# Side-chain edits at the interface between a nanobody and a META domain protein

The starting design was a nanobody (VHH) of 112 residues, modeled against a META domain-containing protein from Paracoccaceae. All structures and binding outcomes described here were computed, not measured.

Target sequence: MRAVAVAVLLSLAGCTGAGAGPEGDWRVVELDGTAIAPADGVTLALADGQATGRSGCNRFTGGYALGSGFTFGPLAATRMACFGRAAELETLFNRVTGQVDGWRREDAALVLMAGARPVLRAVPAESR

Starting nanobody sequence: EVQLVESGGGLVQAGGSLRLSCVASGITVENALMAWYRQPPGNERDWVATIYRSILVYADSVKGRFTVSRDNAKNTLYLQMNSLEPEDTATYYCWDDGSDIWGQGTLVTVSS

Structure prediction before any mutation:
Amino acid sequence: MRAVAVAVLLSLAGCTGAGAGPEGDWRVVELDGTAIAPADGVTLALADGQATGRSGCNRFTGGYALGSGFTFGPLAATRMACFGRAAELETLFNRVTGQVDGWRREDAALVLMAGARPVLRAVPAESR
Amino acid sequence: EVQLVESGGGLVQAGGSLRLSCVASGITVENALMAWYRQPPGNERDWVATIYRSILVYADSVKGRFTVSRDNAKNTLYLQMNSLEPEDTATYYCWDDGSDIWGQGTLVTVSS
Repeated sequence: MRAVAVAVLLSLAGCTGAGAGPEGDWRVVELDGTAIAPADGVTLALADGQATGRSGCNRFTGGYALGSGFTFGPLAATRMACFGRAAELETLFNRVTGQVDGWRREDAALVLMAGARPVLRAVPAESR
Repeated sequence: EVQLVESGGGLVQAGGSLRLSCVASGITVENALMAWYRQPPGNERDWVATIYRSILVYADSVKGRFTVSRDNAKNTLYLQMNSLEPEDTATYYCWDDGSDIWGQGTLVTVSS
């Protein structure tokens, strides 16, 4: 995070561009070593203390906090019956998000951490 | 208009190599989230790999054998396919996430 010594740079743009923090609209590409295809549709939006997205076939919503690291609050989800790979990914997503205690950036990617172990890697959802 | 044109497909013996190209217009590949897919004869499209800037993610079936790269000056995405197997026989497509546009595909046939 760049120190915003310049008050003129109001973060109201809500931009996830070259920002240094974890906020943004993210497409998950890896969960604890499992590669996630674009068609799997696993997404994570982090803004204003709210985490939302898709964990598999279900949508979720909940909070996050940025104290000395990163912590998800309880995540509420729709309760569609997921089958096959979507069910596996939803189970994996819920386990992974329960373990997260930190974050870092790797190039343009967001990496969520469980201690020293990277457990979720995501790329910006917008492009061009 | 976004347009993607694949090339480089052909007939190759098992164990061989091919490099596919995807020339893009209407987007800048350097900043695009793009992927390679393949469609084996009579089957649905399967995801192969995703690239975004320096981040590369591969399907398990191709890890260690396939490599995605790009040439930003030519606005071109590449798929280097090594150690090809008959099961890699498919029409290969490049895809741009932002536009949801697919190329026309290029056929790769791997003979035993």

Residues were numbered sequentially along each chain, without an antibody numbering scheme. Much of the nanobody's contact came from CDR2, where Tyr52 lay against target Ala108, Val123 and Pro124, Arg53 against target Asp107 and Ala108, Ile55 against target Ala109, and Val57 against target Val29 and Ala35. Leu33 in CDR1 met target Val123, while framework Trp47 covered target Ala35, Ala37 and Pro38. In CDR3, Trp95 also rested on target Pro38, and Asp97 formed a salt bridge with target Arg27.

Each variant was made by editing the best nanobody so far, termed the reference, and was compared with it.

## Asp97Tyr

Predicted affinity for Asp97Tyr declined from that of the starting design, which remained the reference. The CDR3 aspartate had paired with Arg27 on a target strand, and with tyrosine in its place the complex could not be modeled with confidence. A bulky, neutral ring was probably a poor substitute for the carboxylate.

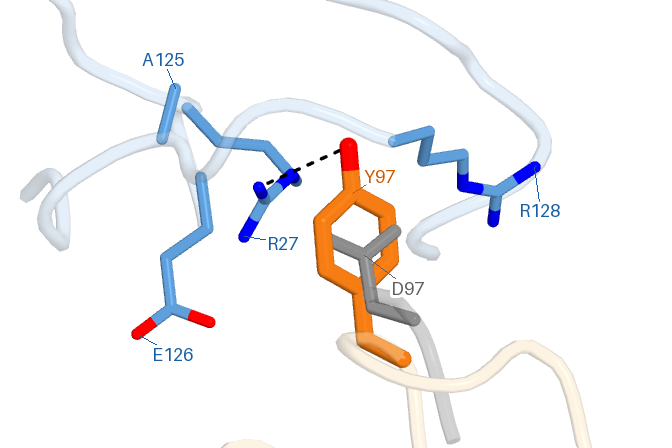
Asp97Tyr near target Arg27, Ala125, Glu126 and Arg128, with the old side chain in gray, the new one in orange and target residues in blue. Dashes in these pictures mark polar contacts in a single prediction; a bond that most other predictions lack is treated as absent in the text.

## Ser54Gly

Variant Ser54Gly showed a computed loss in affinity and was set aside. Ser54 in CDR2 had only grazed target Asp107, yet the glycine variant had no reliable placement. So light a contact did not readily explain the loss, although removing the hydroxyl or loosening the loop may have contributed.

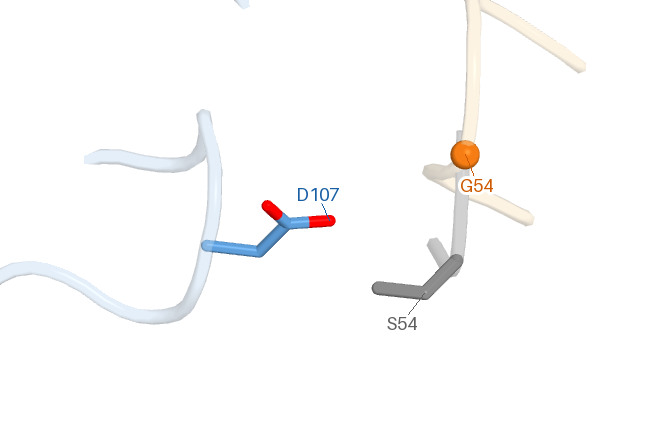
Ser54Gly beside target Asp107.

## Gly98Gln

Binding after Gly98Gln was predicted to be about the same, and the reference kept its glycine. This CDR3 residue had brushed target Ser127 and Arg128, whereas glutamine lay against target Glu126. Added contact with the polar end of the target chain apparently brought little net benefit.

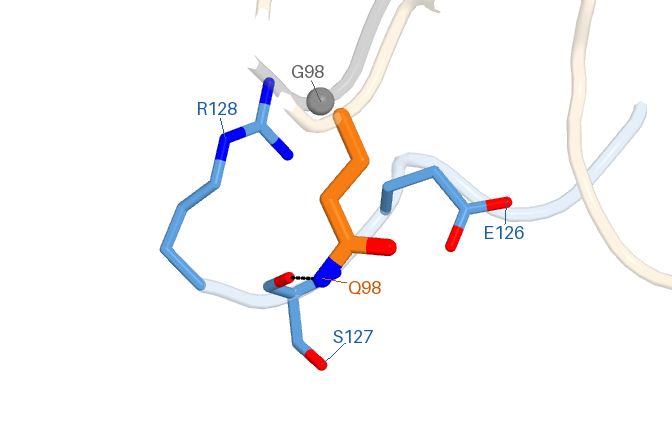
Gly98Gln with target Glu126, Ser127 and Arg128.

## Leu33Val

Predicted affinity for Leu33Val improved greatly, and this variant became the reference. Both the old and the new CDR1 side chain rested on Val123 in a target strand, so the gain involved no new partner at this position. Valine is shorter and branches closer to the backbone, and may have preserved the hydrophobic contact while letting neighboring loops settle against the target.

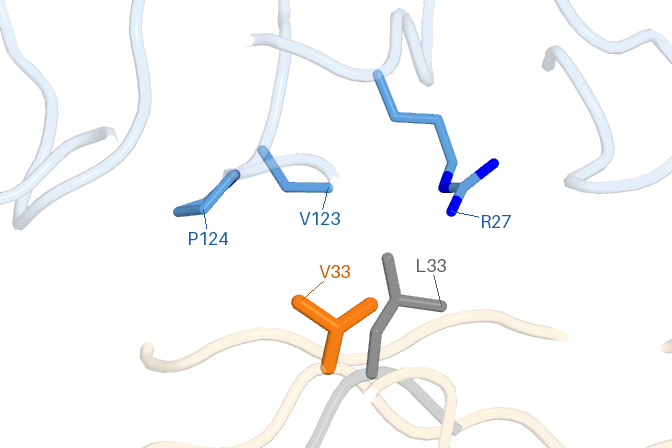
Leu33Val with target Arg27, Val123 and Pro124.

## Ser54Ala/Asp97Arg

Variant Ser54Ala/Asp97Arg showed a large loss in modeled affinity and was not retained. In the new reference, Ser54 made hydrogen bonds with target Asp107, including a backbone interaction. Asp97 formed salt bridges with target Arg27 and Arg128 and a backbone hydrogen bond to the latter. The variant's placement was uncertain. Alanine lacked the hydroxyl, and arginine brought positive charge toward a positive patch, but their effects could not be separated.

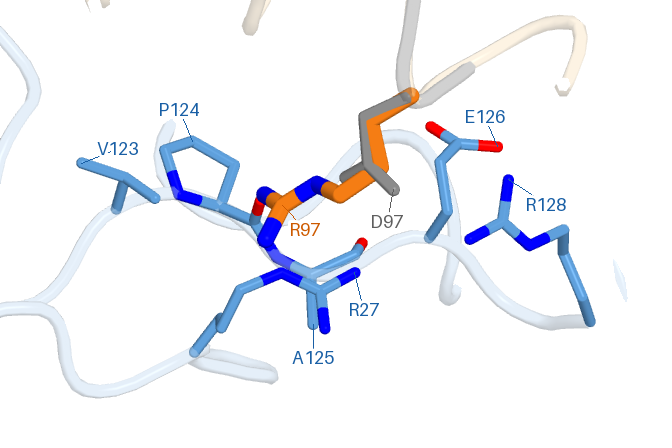
Asp97Arg, with the variant laid onto the earlier design's pose, near target Arg27, Glu126 and Arg128.

## Ser54Tyr

Binding after Ser54Tyr was predicted to be far weaker, so serine stayed. The hydrogen-bonded arrangement at target Asp107 gave way to a complex with no dependable geometry. Tyrosine also carries a hydroxyl, but its ring presumably held that group too far out to serve the same purpose.

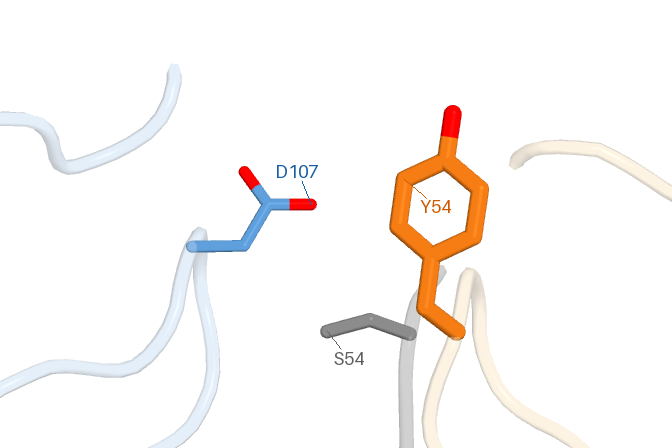
Ser54Tyr beside target Asp107.

## Tyr52Asp

Computed affinity for Tyr52Asp fell far below that of the reference, and the edit was dropped. The CDR2 tyrosine had spread over target Ala108, Val123 and Pro124, while the aspartate variant could not be positioned reliably. This nonpolar patch likely suited a broad ring and offered nothing to repay stripping water from a carboxylate.

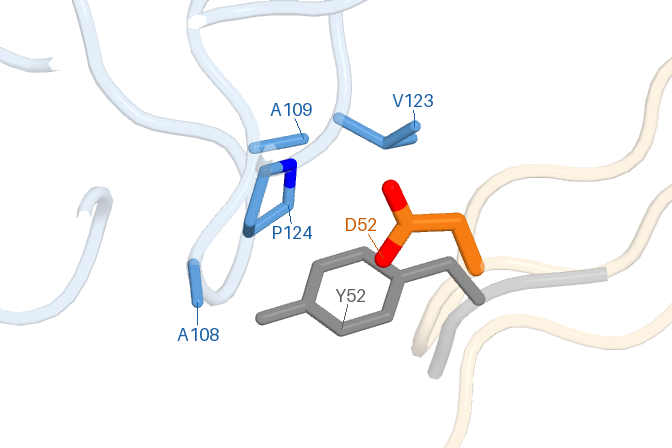
Tyr52Asp, overlaid on the earlier design's pose, with target Ala108, Ala109, Val123 and Pro124.

## Gly98Asn

Variant Gly98Asn showed essentially no change in predicted affinity and was not adopted. Glycine had lightly touched target Glu126, and asparagine only skimmed target Glu126, Ser127 and Arg128. As with glutamine, there seemed to be room for a neutral amide but little to gain from it.

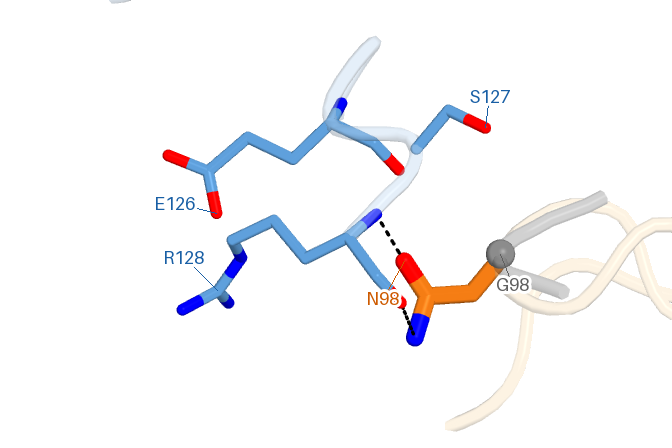
Gly98Asn with target Glu126, Ser127 and Arg128.

## Thr50Lys

Modeled binding after Thr50Lys was far weaker, and the reference stood. Thr50 in CDR2 had made only glancing contact with Pro38 in a target helix, but lysine left no convincing bound arrangement. A long, charged side chain may have been difficult to house beside this nonpolar residue.

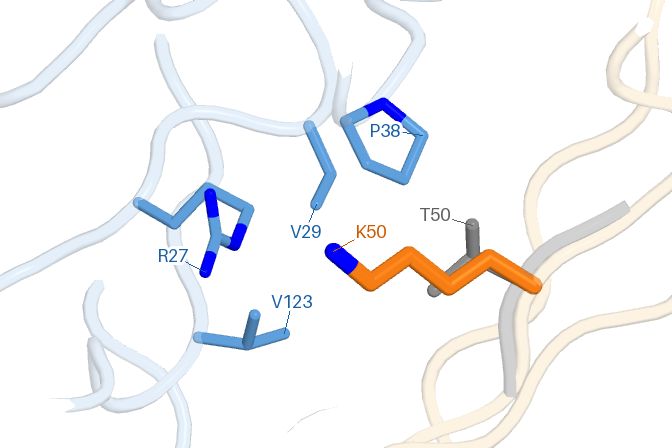
Thr50Lys, superimposed on the earlier design's pose, with target Arg27, Val29, Pro38 and Val123.

## Gly98Glu/Asp100Ser

Predicted affinity for Gly98Glu/Asp100Ser declined from the reference, and neither CDR3 edit was kept. Where glycine had grazed target Glu126, glutamate placed a like charge close to it. Asp100 had leaned on target Arg128, whereas serine found no lasting partner, and binder Trp95 also lost its contact with target Pro38. Repulsion, lost packing or both could have been responsible.

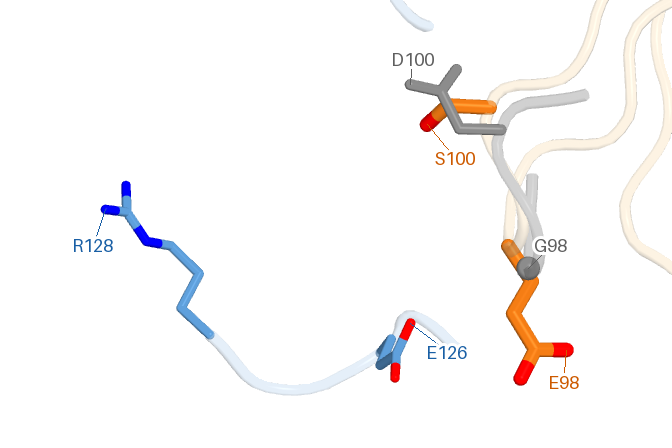
Gly98Glu/Asp100Ser with target Glu126 and Arg128.

## Val33Asp

Variant Val33Asp showed a large computed loss in affinity and was discarded. Valine's contact with target Val123 was replaced by a salt bridge to target Arg27, and the nanobody shifted. Binder Thr50 and Ile55 gained packing against target Pro38 and Val123, respectively, while binder Tyr52 lost target Ala108 and binder Arg53 ceased packing against target Asp107. The new ion pair apparently could not make up for the lost hydrophobic contact and the rearranged CDR2 interface.

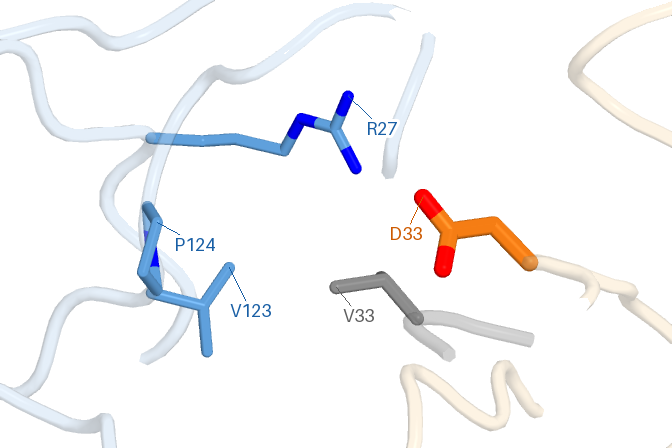
Val33Asp with target Arg27, Val123 and Pro124.

## Ser54Arg

Binding after Ser54Arg was predicted to be weaker, leaving the reference unchanged. Arginine exchanged serine's hydrogen bonds to target Asp107 for a salt bridge, and neighboring binder Arg53 stopped packing against that aspartate. Together with the glycine and tyrosine results, this suggested that the target loop favored a compact hydrogen-bonding residue here, even over a complementary charge.

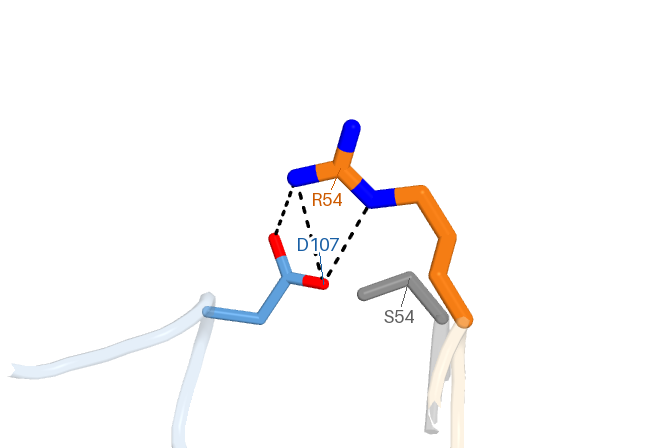
Ser54Arg beside target Asp107.

## Asp97Leu

Modeled affinity for Asp97Leu dropped sharply, and aspartate was retained. The reference had engaged target Arg27 and Arg128 through this residue, whereas the variant yielded no trustworthy complex. Because leucine roughly resembles aspartate in shape, the result pointed to a need for negative charge, consistent with the earlier tyrosine edit.

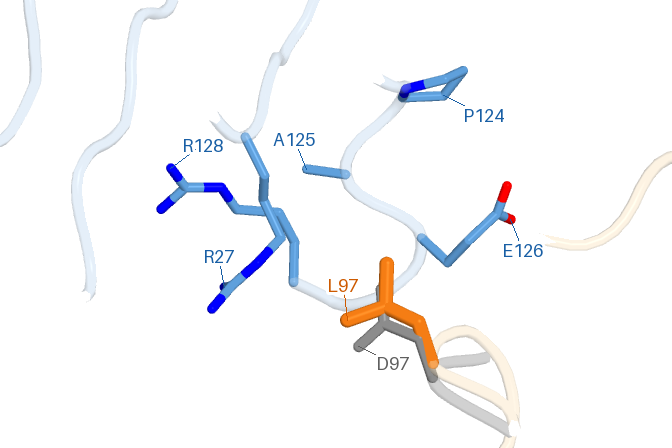
Asp97Leu with target Arg27, Pro124, Ala125, Glu126 and Arg128.

## Thr50Asn

Variant Thr50Asn showed a large loss in predicted affinity and was not carried forward. Threonine's faint contact with target Pro38 did not explain why the variant could no longer be placed securely. Since both lysine and the smaller, neutral asparagine fared badly, threonine's branched shape may have supported the local structure of the nanobody.

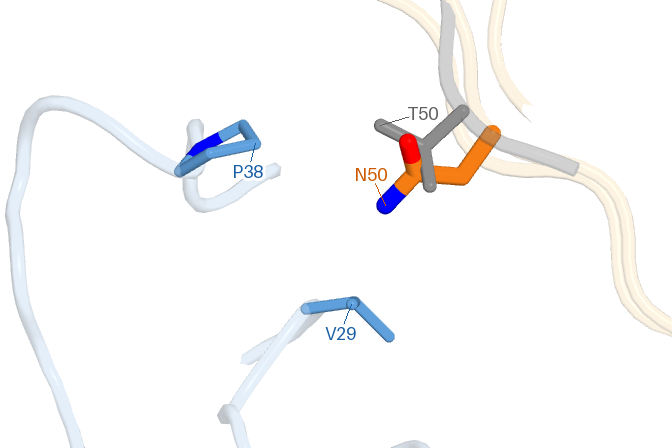
Thr50Asn with target Val29 and Pro38.

## Ile55Val

Binding after Ile55Val was predicted to be stronger, and the edit joined Leu33Val in the reference. The CDR2 isoleucine had pressed against target Glu106 and Ala109, while valine made only light contact with these and with target Val29 and Val123. Binder Ser54 meanwhile gained packing against target Asp107. Trimming the side chain may have let the adjacent part of the loop sit closer.

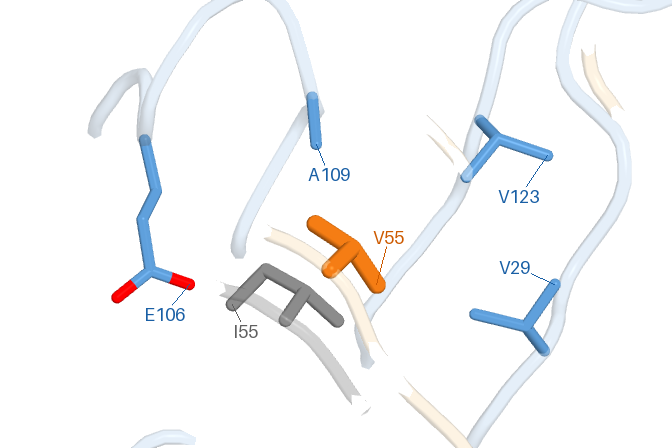
Ile55Val with target Val29, Glu106, Ala109 and Val123.

## Arg53Phe/Leu56Ile

Computed affinity for Arg53Phe/Leu56Ile improved over the reference, and both CDR2 edits were carried forward. Phenylalanine preserved arginine's packing against target Asp107 and Ala108 but gave up its salt bridge to the aspartate. Neither residue at binder position 56 touched the target consistently. Binder Val57 exchanged its contact with target Ala35 for one with target Glu30, and binder Ser54 lost its added packing. The ring may have suited the target loop, or isoleucine may have adjusted CDR2, but neither edit was examined alone.

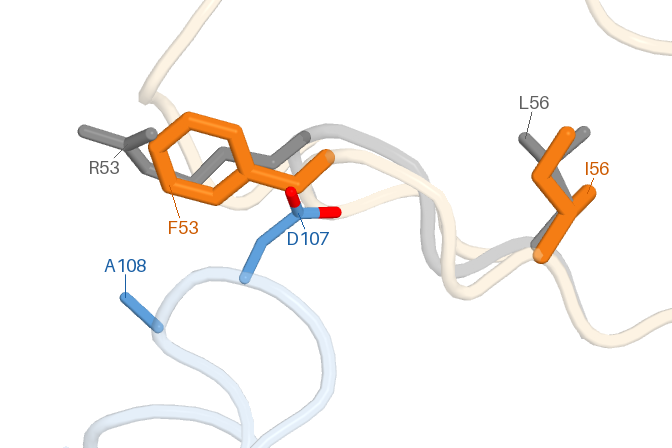
Arg53Phe/Leu56Ile with target Asp107 and Ala108.

## Val33Leu

Variant Val33Leu showed a large loss in modeled affinity, so valine remained. Restoring the original leucine turned a complex with a settled contact on target Val123 into one of uncertain geometry. This mirrored the earlier gain and supported the inference that space at this position was limited, even with CDR2 altered.

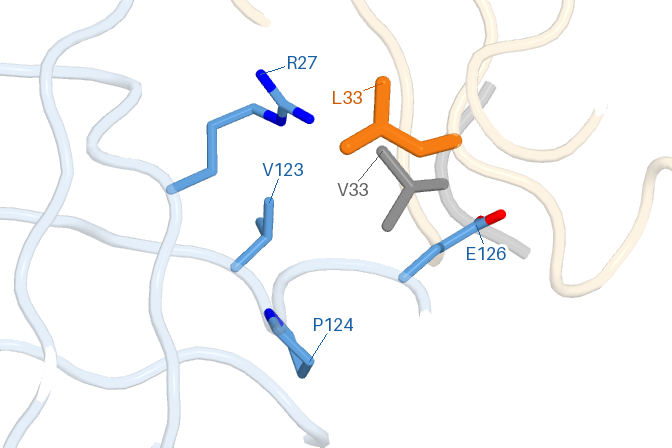
Val33Leu with target Arg27, Val123, Pro124 and Glu126.

## Val33Arg/Phe53Leu

Binding after Val33Arg/Phe53Leu was predicted to be far weaker, and both edits were rejected. Val33 had met target Val123 and Phe53 had covered target Asp107 and Ala108, but no contacts could be assigned confidently to their replacements. A long, charged residue ran against the apparent preference at position 33, although losing the aromatic ring may also have mattered.

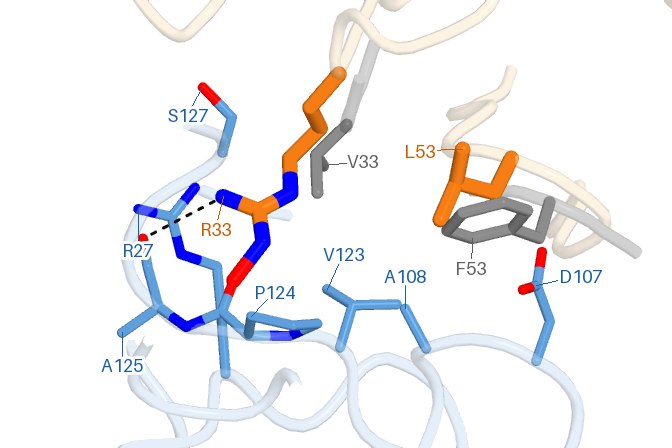
Val33Arg/Phe53Leu near target Arg27, Asp107, Ala108 and Val123.

## The combined edits: Leu33Val/Arg53Phe/Ile55Val/Leu56Ile

The best design overall carried Leu33Val/Arg53Phe/Ile55Val/Leu56Ile. It was predicted to bind far better than the starting nanobody, and its interface was modeled with confidence.

Final nanobody sequence: EVQLVESGGGLVQAGGSLRLSCVASGITVENAVMAWYRQPPGNERDWVATIYFSVIVYADSVKGRFTVSRDNAKNTLYLQMNSLEPEDTATYYCWDDGSDIWGQGTLVTVSS

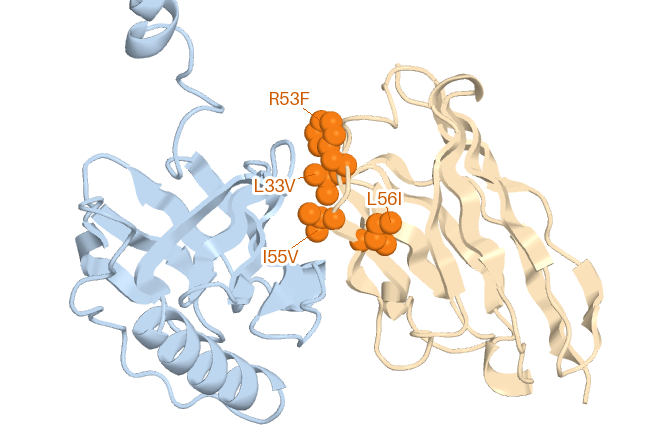
The whole final complex, with the target in pale blue, the binder in pale orange and the side chains that differ from the start as orange spheres.

The predictions favored a binder with a closely fitted nonpolar center. This meant a small hydrophobic Val33 against target Val123 and an aromatic Tyr52 across target Ala108, Ala109, Val123 and Pro124. Nearby, the compact Val55 finally rested on target Arg121, and Phe53, favored in combination with Ile56, covered target Asp107 and Ala108. Binder Trp47 lay over target Ala35, Ala37 and Pro38, and binder Val57 over target Val29 and Glu30, although neither was varied.

Around this center, the models preferred specific polar partners: a small hydrogen-bonding Ser54 for target Asp107, and a negatively charged Asp97 for target Arg27 and Arg128. Binder Asp100 also touched target Arg128, but its contribution was not isolated. Binder Thr50 was best left in place despite its sparse contact, while position 98 accepted neutral amides without benefit.

The predictions argued against larger or charged residues at binder position 33, a carboxylate in place of the ring at 52, and replacement of Thr50, Ser54 or Asp97. Less certainly, they disfavored an acid at binder position 98, beside target Glu126. New salt bridges at positions 33 and 54 both accompanied weaker predicted binding, suggesting that this target rewarded a close fit more than an added charge pair that disturbed it.